Scientist: This site on a WYL domain-containing protein mixes greasy helical surfaces with charged side chains and exposed backbone. How can a 68-residue minibinder cover the first while satisfying the rest?

The target sequence is: MKRDLFRRYVWLVDTIRHAEKIQFEEIAECWLSSALNEDNSPLALRTFHNHRHAIEQLFGIRIECDRSDHHRYYICGDPYSNSTLLKIWMLQRLGYSDLDNDLRKLGKRIYLDALPEDKFGLYDVVEAMHNNNVLNFVLRRPDENGKFSIFFAPYGIKFVNNRWYVIGTNVETGVLTELPLDLLASASITQASFSLPDDFEIKEG

The starting binder is: SPLTLEEAYEILAEMLESVEQKLKEMEEENEDDDDDDDDEEEQKEIHKFVKKELKKAMKFFERQMKKQ

Predicted starting complex, target first:
């Protein structure tokens, strides 16, 4: 199954990227404890090289060996450059996301001014938008250490000035609100539904 | 700072070009009917899948750029 293959590629890239430099023997040891390793099978050196070359060929992520430093492997160039982060983003989408489907269906309900970052609660919001379900948000109070809950009907999301916002209504008040996701302590999808206004279209600002 | 939509589109286009070039090379090897094994056919299928998904991602960013 192709998704399982790309999940192993994500795992390999993440393992190397987080270690900065790492020997094959250490990678193989990490594989034995990985949740992806359902068969408890060792990672063969030939398989590691096949994955390494495929990752480079498919995504342009180069995993090279520093033979002068104990044959440690590393991601070539700056692993935190915008170019490399986009390549990793694309690889992650192949292994873990149906984002393409959701984005096509939500098109007019999403506004982005740049390549978005992942954010706590974002997947719950997108799922609720897909099914037009009401969310139960627990929000942090800015001036206090307290929390409070609202029921929120998510009409759209936007990523502007490096922040995520959800646009929608507080179900109890009916007030249209742009809510920064930074305030979110938790989100859960309820079984209650809402109706998206027929002419809703998200705009900058 | 995050990538602009145009920069993201351009990087995805470069990735697509690389995948398309590799697929072309693989097709030329098969024309000789000197196939190595089933792994080469599997690699072609994987590259075709990635090509398809890259095109989907590029269309998403293109649509977002039109919302300006």
């Amino acid at each position: 199954m192709k998704r399982d293959l790309f999940r192993r590629y994500v795992w390999l890239v993440d393992t190397i990227r987080h270690a900065e430099k790492i020997q094959f023997e250490e990678i193989a040891e990490c594989w034995l404890s990985s949740a992806l390793n359902e068969d408890n099978s060792p990672l063969a050196l030939r398989t590691f090289h096949n994955h390494r070359h495929a990752i480079e060929q498919l995504f342009g992520i180069r995993i090279e060996c520093d033979r002068s430093d104990h044959h440690r492997y590393y991601i070539c160039g700056d692993p935190y450059s915008n170019s490399t982060l986009l390549k990793i983003w694309m690889l992650q989408r192949l292994g873990y996301s149906d984002l393409d489907n959701d984005l096509r269906k939500l098109g007019k309900r999403i506004y982005l001014d740049a390549l978005p970052e992942d954010k706590f609660g974002l997947y719950d919001v997108v799922e609720a938008m897909h099914n037009n379900n009401v969310l139960n948000f627990v929000l942090r109070r800015p001036d206090e250490n307290g929390k409070f809950s609202i029921f929120f009907a998510p009409y759209g999301i936007k990523f502007v000035n490096n922040r995520w916002y959800v646009i929608g209504t507080n179900v109890e008040t009916g007030v249209l609100t742009e809510l920064p996701l930074d305030l979110l302590a938790s989100a859960s999808i309820t079984q209650a539904s809402f109706s998206l206004p027929d002419d809703f279209e998200i705009k900058e600002g | 700072s995050p990538l602009t939509l145009e920069e993201a589109y351009e990087i995805l286009a470069e990735m697509l070009e690389s995948v398309e070039q590799k697929l072309k090379e693989m097709e030329e090897e098969n024309e000789d009917d000197d196939d190595d094994d089933d792994d080469e056919e599997e690699q072609k299928e994987i590259h075709k899948f990635v090509k398809k998904e890259l095109k989907k991602a590029m269309k998403f960013f293109e649509r977002q750029m039109k919302k300006q």

Colleague: All structures and binding effects here are predicted, not measured. Each round mutates the running best, and only improvements carry forward.

Scientist: Do phenylalanine 49 to tyrosine and lysine 67 to valine, in the binder's second helix, tighten or loosen the complex?

Colleague: Neither; modelled binding is about unchanged. Tyr49 keeps a ring against the target's Lys2, Phe6 and Leu94. Val67 gives up target Tyr111 and hydrogen bonds to the Gly107 and Ile110 backbone, suggesting these are dispensable.

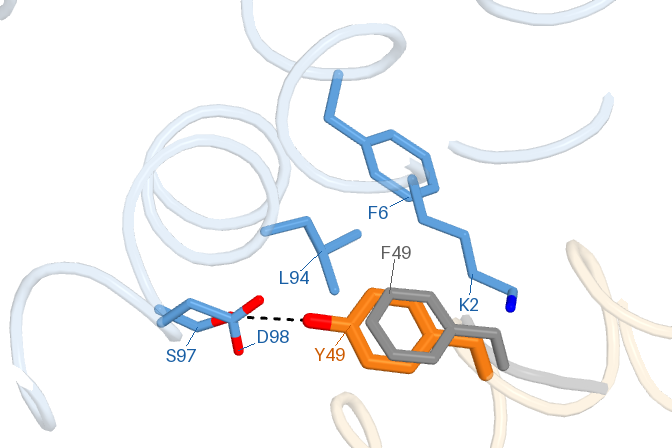
Phenylalanine 49 to tyrosine near target Lys2, Phe6 and Leu94, with the old side chain gray, the new orange and target residues blue. In every panel, a dashed line is a polar contact in that particular model; only those that persist from model to model count as bonds in the text.

Scientist: Will the target be bound less tightly after methionine 15 to valine and glutamine 64 to isoleucine?

Colleague: Yes, far less tightly, the prediction says, with no reliable placement. First-helix Met15 normally reaches target Phe59, Lys87 and Met90, while second-helix Gln64 hydrogen-bonds to target Leu112's backbone. Valine is shorter and isoleucine cannot make that bond; either could matter.

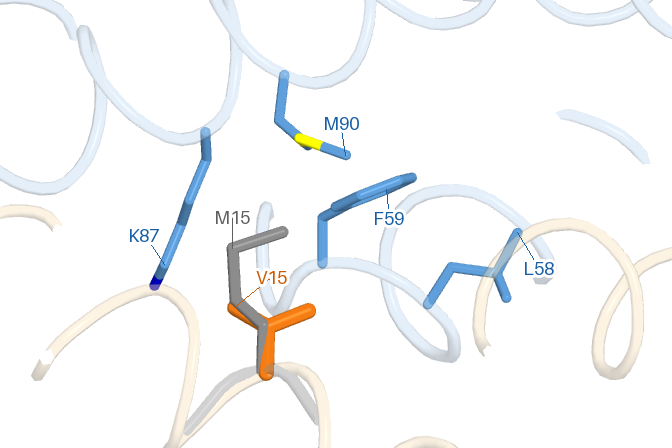
Methionine 15 to valine near target Phe59, Lys87 and Met90.

Scientist: With leucine 5 to phenylalanine and glutamine 64 to isoleucine, is binding tighter or looser than for the running best?

Colleague: Neither; predicted binding is similar, but the binder shifts. First-helix residue 5 leaves target Leu112, Asp113 and Ala114 for Trp164, and residue 64 leaves target Leu112 for Ile157. New contacts may offset those lost.

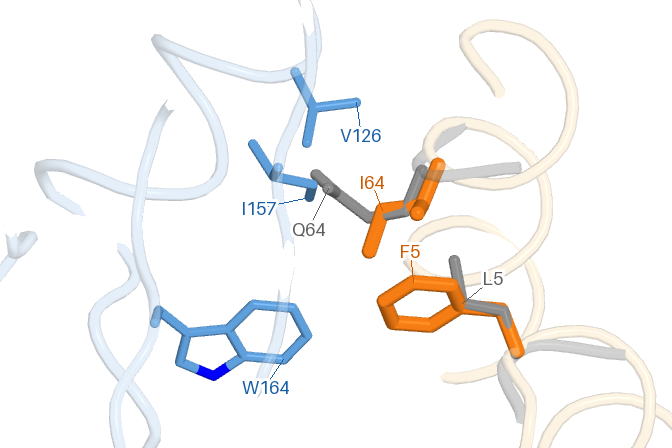
Leucine 5 to phenylalanine and glutamine 64 to isoleucine near target Ile157 and Trp164, with the old binder overlaid on the new pose.

Scientist: Before I order phenylalanine 49 to glutamate, does it hurt binding?

Colleague: Yes, predicted binding suffers greatly. Glu49 keeps target Phe6 but loses Lys2 and Leu94. Since tyrosine appears tolerated, this patch probably prefers a ring to a negative charge.

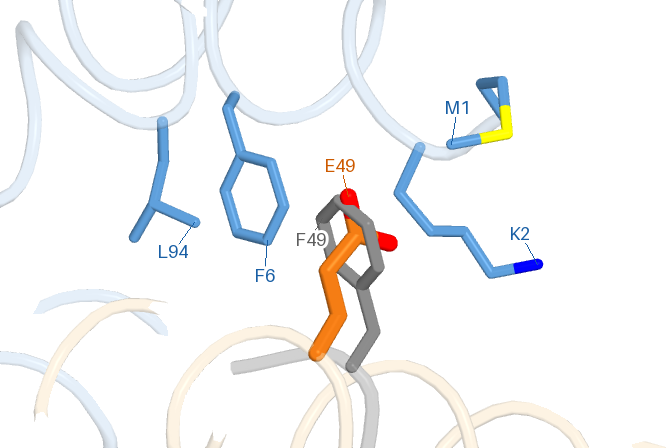
Phenylalanine 49 to glutamate near target Lys2, Phe6 and Leu94.

Scientist: Do proline 2 to phenylalanine and serine 18 to valine tighten or loosen the modelled complex?

Colleague: They loosen it. Residue 2, in the opening loop, still meets target Ala114, Phe159 and Asn162, and first-helix residue 18 still grazes target Gln57. The binder's Lys22 and His47 lose Gln57, but the contacts single out neither mutation.

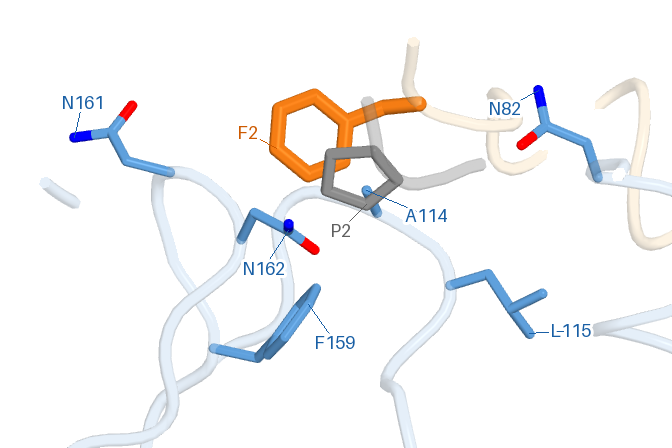
Proline 2 to phenylalanine near target Ala114, Phe159 and Asn162.

Scientist: Will the target be held less tightly after lysine 67 to leucine?

Colleague: No, about equally tightly in the model. Leu67 stays against target Tyr111 without lysine's hydrogen bonds to the backbone, again suggesting they add little.

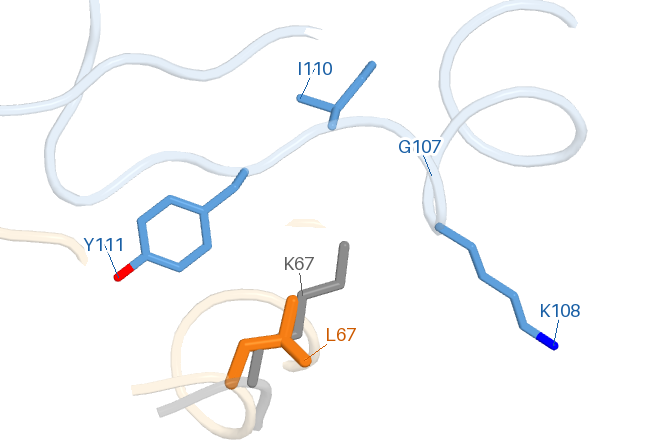
Lysine 67 to leucine near target Gly107, Ile110 and Tyr111.

Scientist: Does the variant with lysine 22 to tryptophan and histidine 47 to phenylalanine bind more tightly or more loosely?

Colleague: More loosely, by prediction. First-helix residue 22 still touches target Gln57, and second-helix residue 47 still touches target Gln57 and Leu58. Greasy rings may suit glutamine's polar amide poorly, though the two effects cannot be separated.

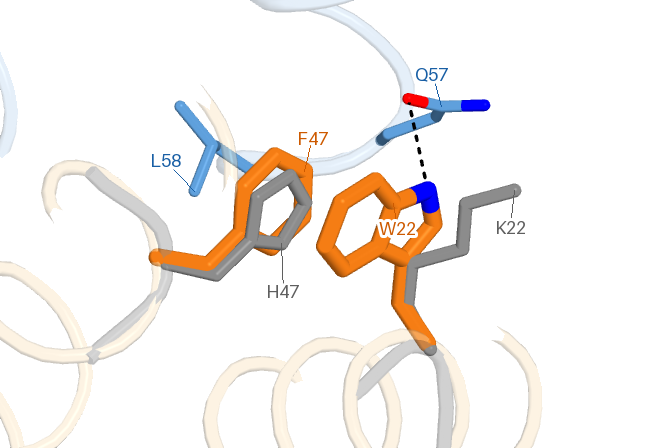
Lysine 22 to tryptophan and histidine 47 to phenylalanine near target Gln57 and Leu58.

Scientist: Before valine 50 to aspartate goes on the order sheet, does it hurt?

Colleague: Yes, computed binding suffers badly, and no dependable pose emerges. Second-helix Val50 nestles against target Phe6, Leu58 and Phe59, where burying a charge is probably costly.

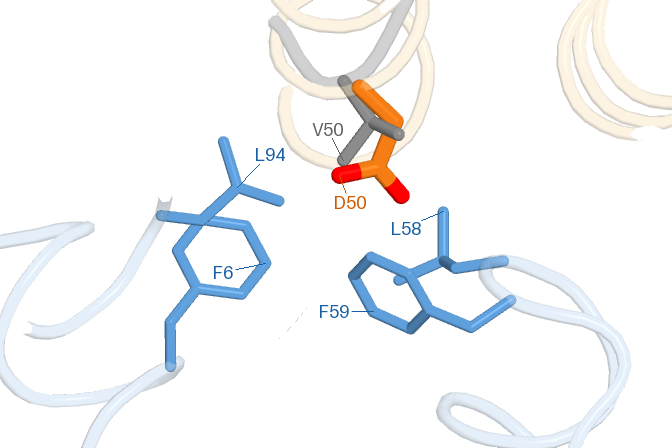
Valine 50 to aspartate, overlaid on the earlier pose, near target Phe6, Leu58 and Phe59.

Scientist: In the model, does leucine 54 to glutamine tighten or loosen the complex?

Colleague: It loosens it greatly, leaving the binder's position uncertain. Leu54, one turn further along, rests on target Met90, whose nonpolar side chain probably cannot repay an amide for shedding water.

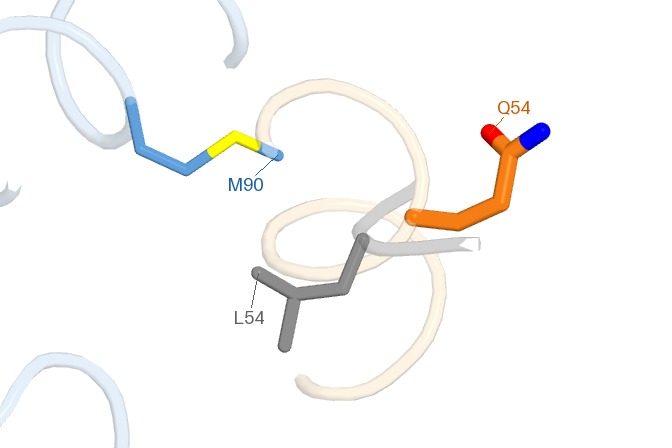
Leucine 54 to glutamine, overlaid on the earlier pose, near target Met90.

Scientist: Will the target be bound less tightly after lysine 22 to asparagine?

Colleague: No, more tightly in the prediction, making this the running best. Lysine merely leans on target Gln57, whereas Asn22 hydrogen-bonds to both its backbone and side chain. That polar pairing plausibly explains the gain.

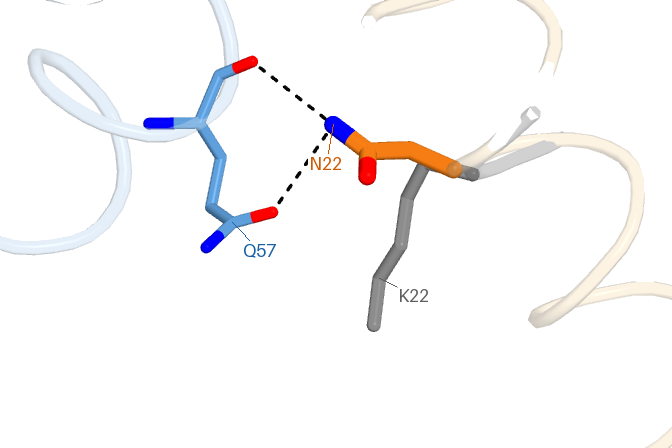
Lysine 22 to asparagine near target Gln57.

Scientist: With isoleucine 11 to leucine and isoleucine 46 to phenylalanine, is binding tighter or looser than for the running best?

Colleague: Far looser, as modelled, with no trustworthy arrangement. First-helix Ile11 normally meets target Ser83 and Leu86, and second-helix Ile46 meets target Leu5, Phe6 and Leu58. Altered branching or the bulkier ring could spoil the fit.

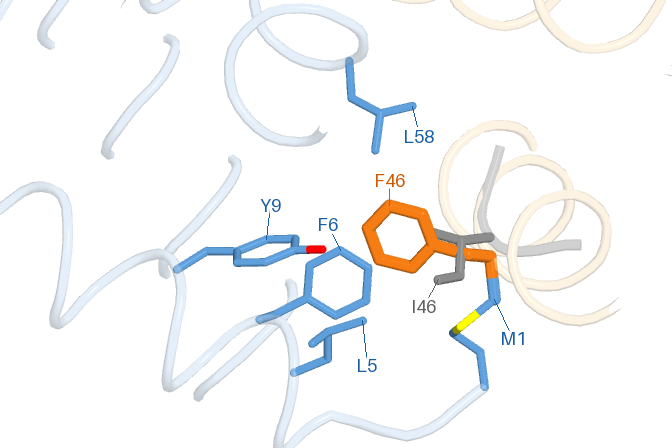
Isoleucine 46 to phenylalanine near target Leu5, Phe6 and Leu58.

Scientist: Before I order alanine 57 to glycine with lysine 67 to alanine, do they hurt binding?

Colleague: Yes, predicted binding falls sharply. Residue 57 loses target Met90 and only brushes Arg93; residue 67 loses its usual partners and grazes target Glu204. Earlier tolerance at 67 casts suspicion on glycine, which can destabilize the second helix, but it is not tested alone.

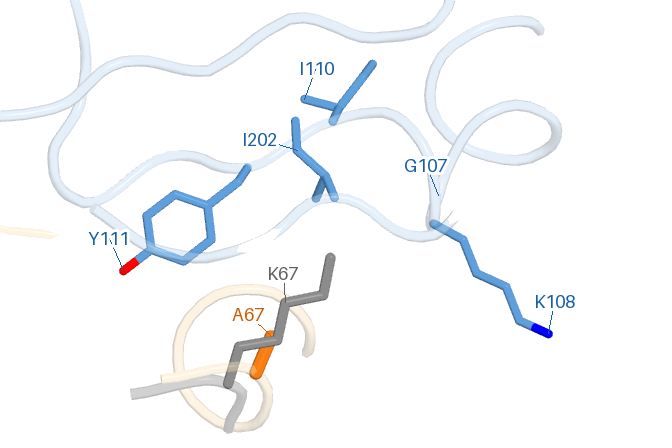
Lysine 67 to alanine near target Gly107, Ile110 and Tyr111.

Scientist: Does asparagine 22 to leucine tighten or loosen the complex?

Colleague: It loosens the modelled complex greatly. Leucine is similar in size and still touches target Gln57, but both hydrogen bonds vanish, which supports their importance.

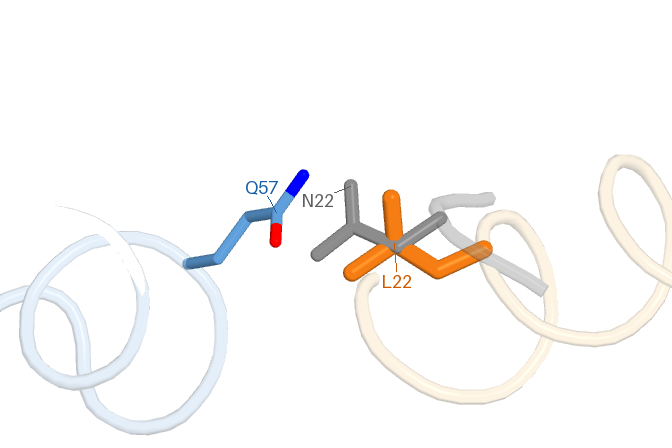
Asparagine 22 to leucine near target Gln57.

Scientist: Will the target be held less tightly after glutamine 43 to methionine and isoleucine 46 to leucine?

Colleague: No, more tightly by prediction, so both carry forward. Second-helix Gln43 hardly reaches target Ala54, whereas Met43 lies against Ala54 and Gln57. Leu46 keeps isoleucine's partners and adds target Lys2. Fuller nonpolar packing from either may be responsible.

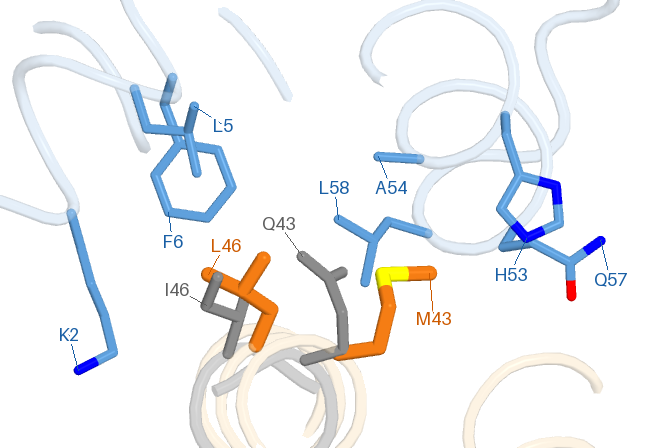
Glutamine 43 to methionine and isoleucine 46 to leucine near target Lys2, Leu5, Ala54 and Gln57.

Scientist: Does the variant with glutamate 53 to lysine and alanine 57 to valine bind more tightly or more loosely?

Colleague: More tightly than the running best, in the model, and both are kept. Lys53 retains target Leu94 and adds a salt bridge to Asp100, which glutamate would tend to repel. Val57 extends alanine's contact with target Met90 to Trp89 and Leu99. Charge pairing and packing may both contribute.

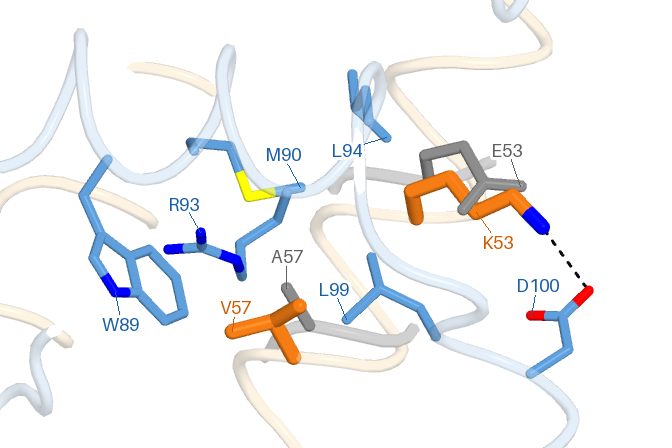
Glutamate 53 to lysine and alanine 57 to valine near target Trp89, Met90, Leu99 and Asp100.

Scientist: Which design is best overall?

Colleague: The one combining Asn22, Met43, Leu46, Lys53 and Val57. It is predicted to bind far better than the start, with a confidently modelled interface.

Its sequence is: SPLTLEEAYEILAEMLESVEQNLKEMEEENEDDDDDDDDEEEMKELHKFVKKKLKKVMKFFERQMKKQ

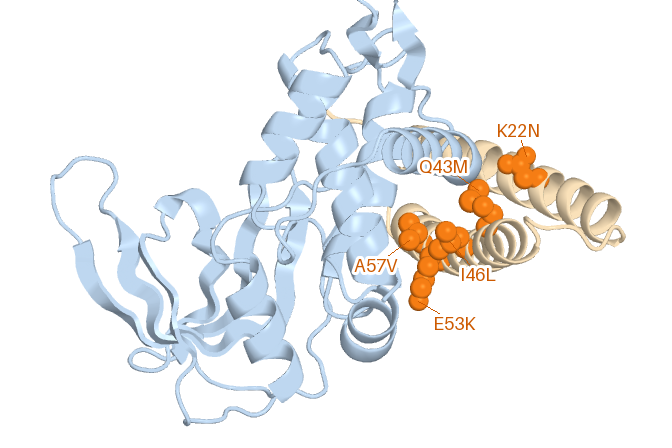
The final complex, with the target pale blue, the binder pale orange and changed side chains as orange spheres.

Scientist: So what does this target want from a binder?

Colleague: The predictions favor a nonpolar core: binder Met15, Val50, Leu54 and Val57 across target Phe6, Leu58, Phe59, Trp89 and Met90, with an aromatic ring at 49 and Met43 and Leu46 alongside. Around it, they favor Asn22 hydrogen-bonding to target Gln57, and Lys53 and Lys56 pairing with target Asp100. Binder Leu3 and Gln64 keep hydrogen bonds to the target backbone, while position 67 seems more forgiving.

They argue against acids at 49 or 50, a polar amide at 54 and greasy residues at 22. Valine at 15, phenylalanine at 46 and glycine at 57 are also suspect, though only on evidence from paired mutations.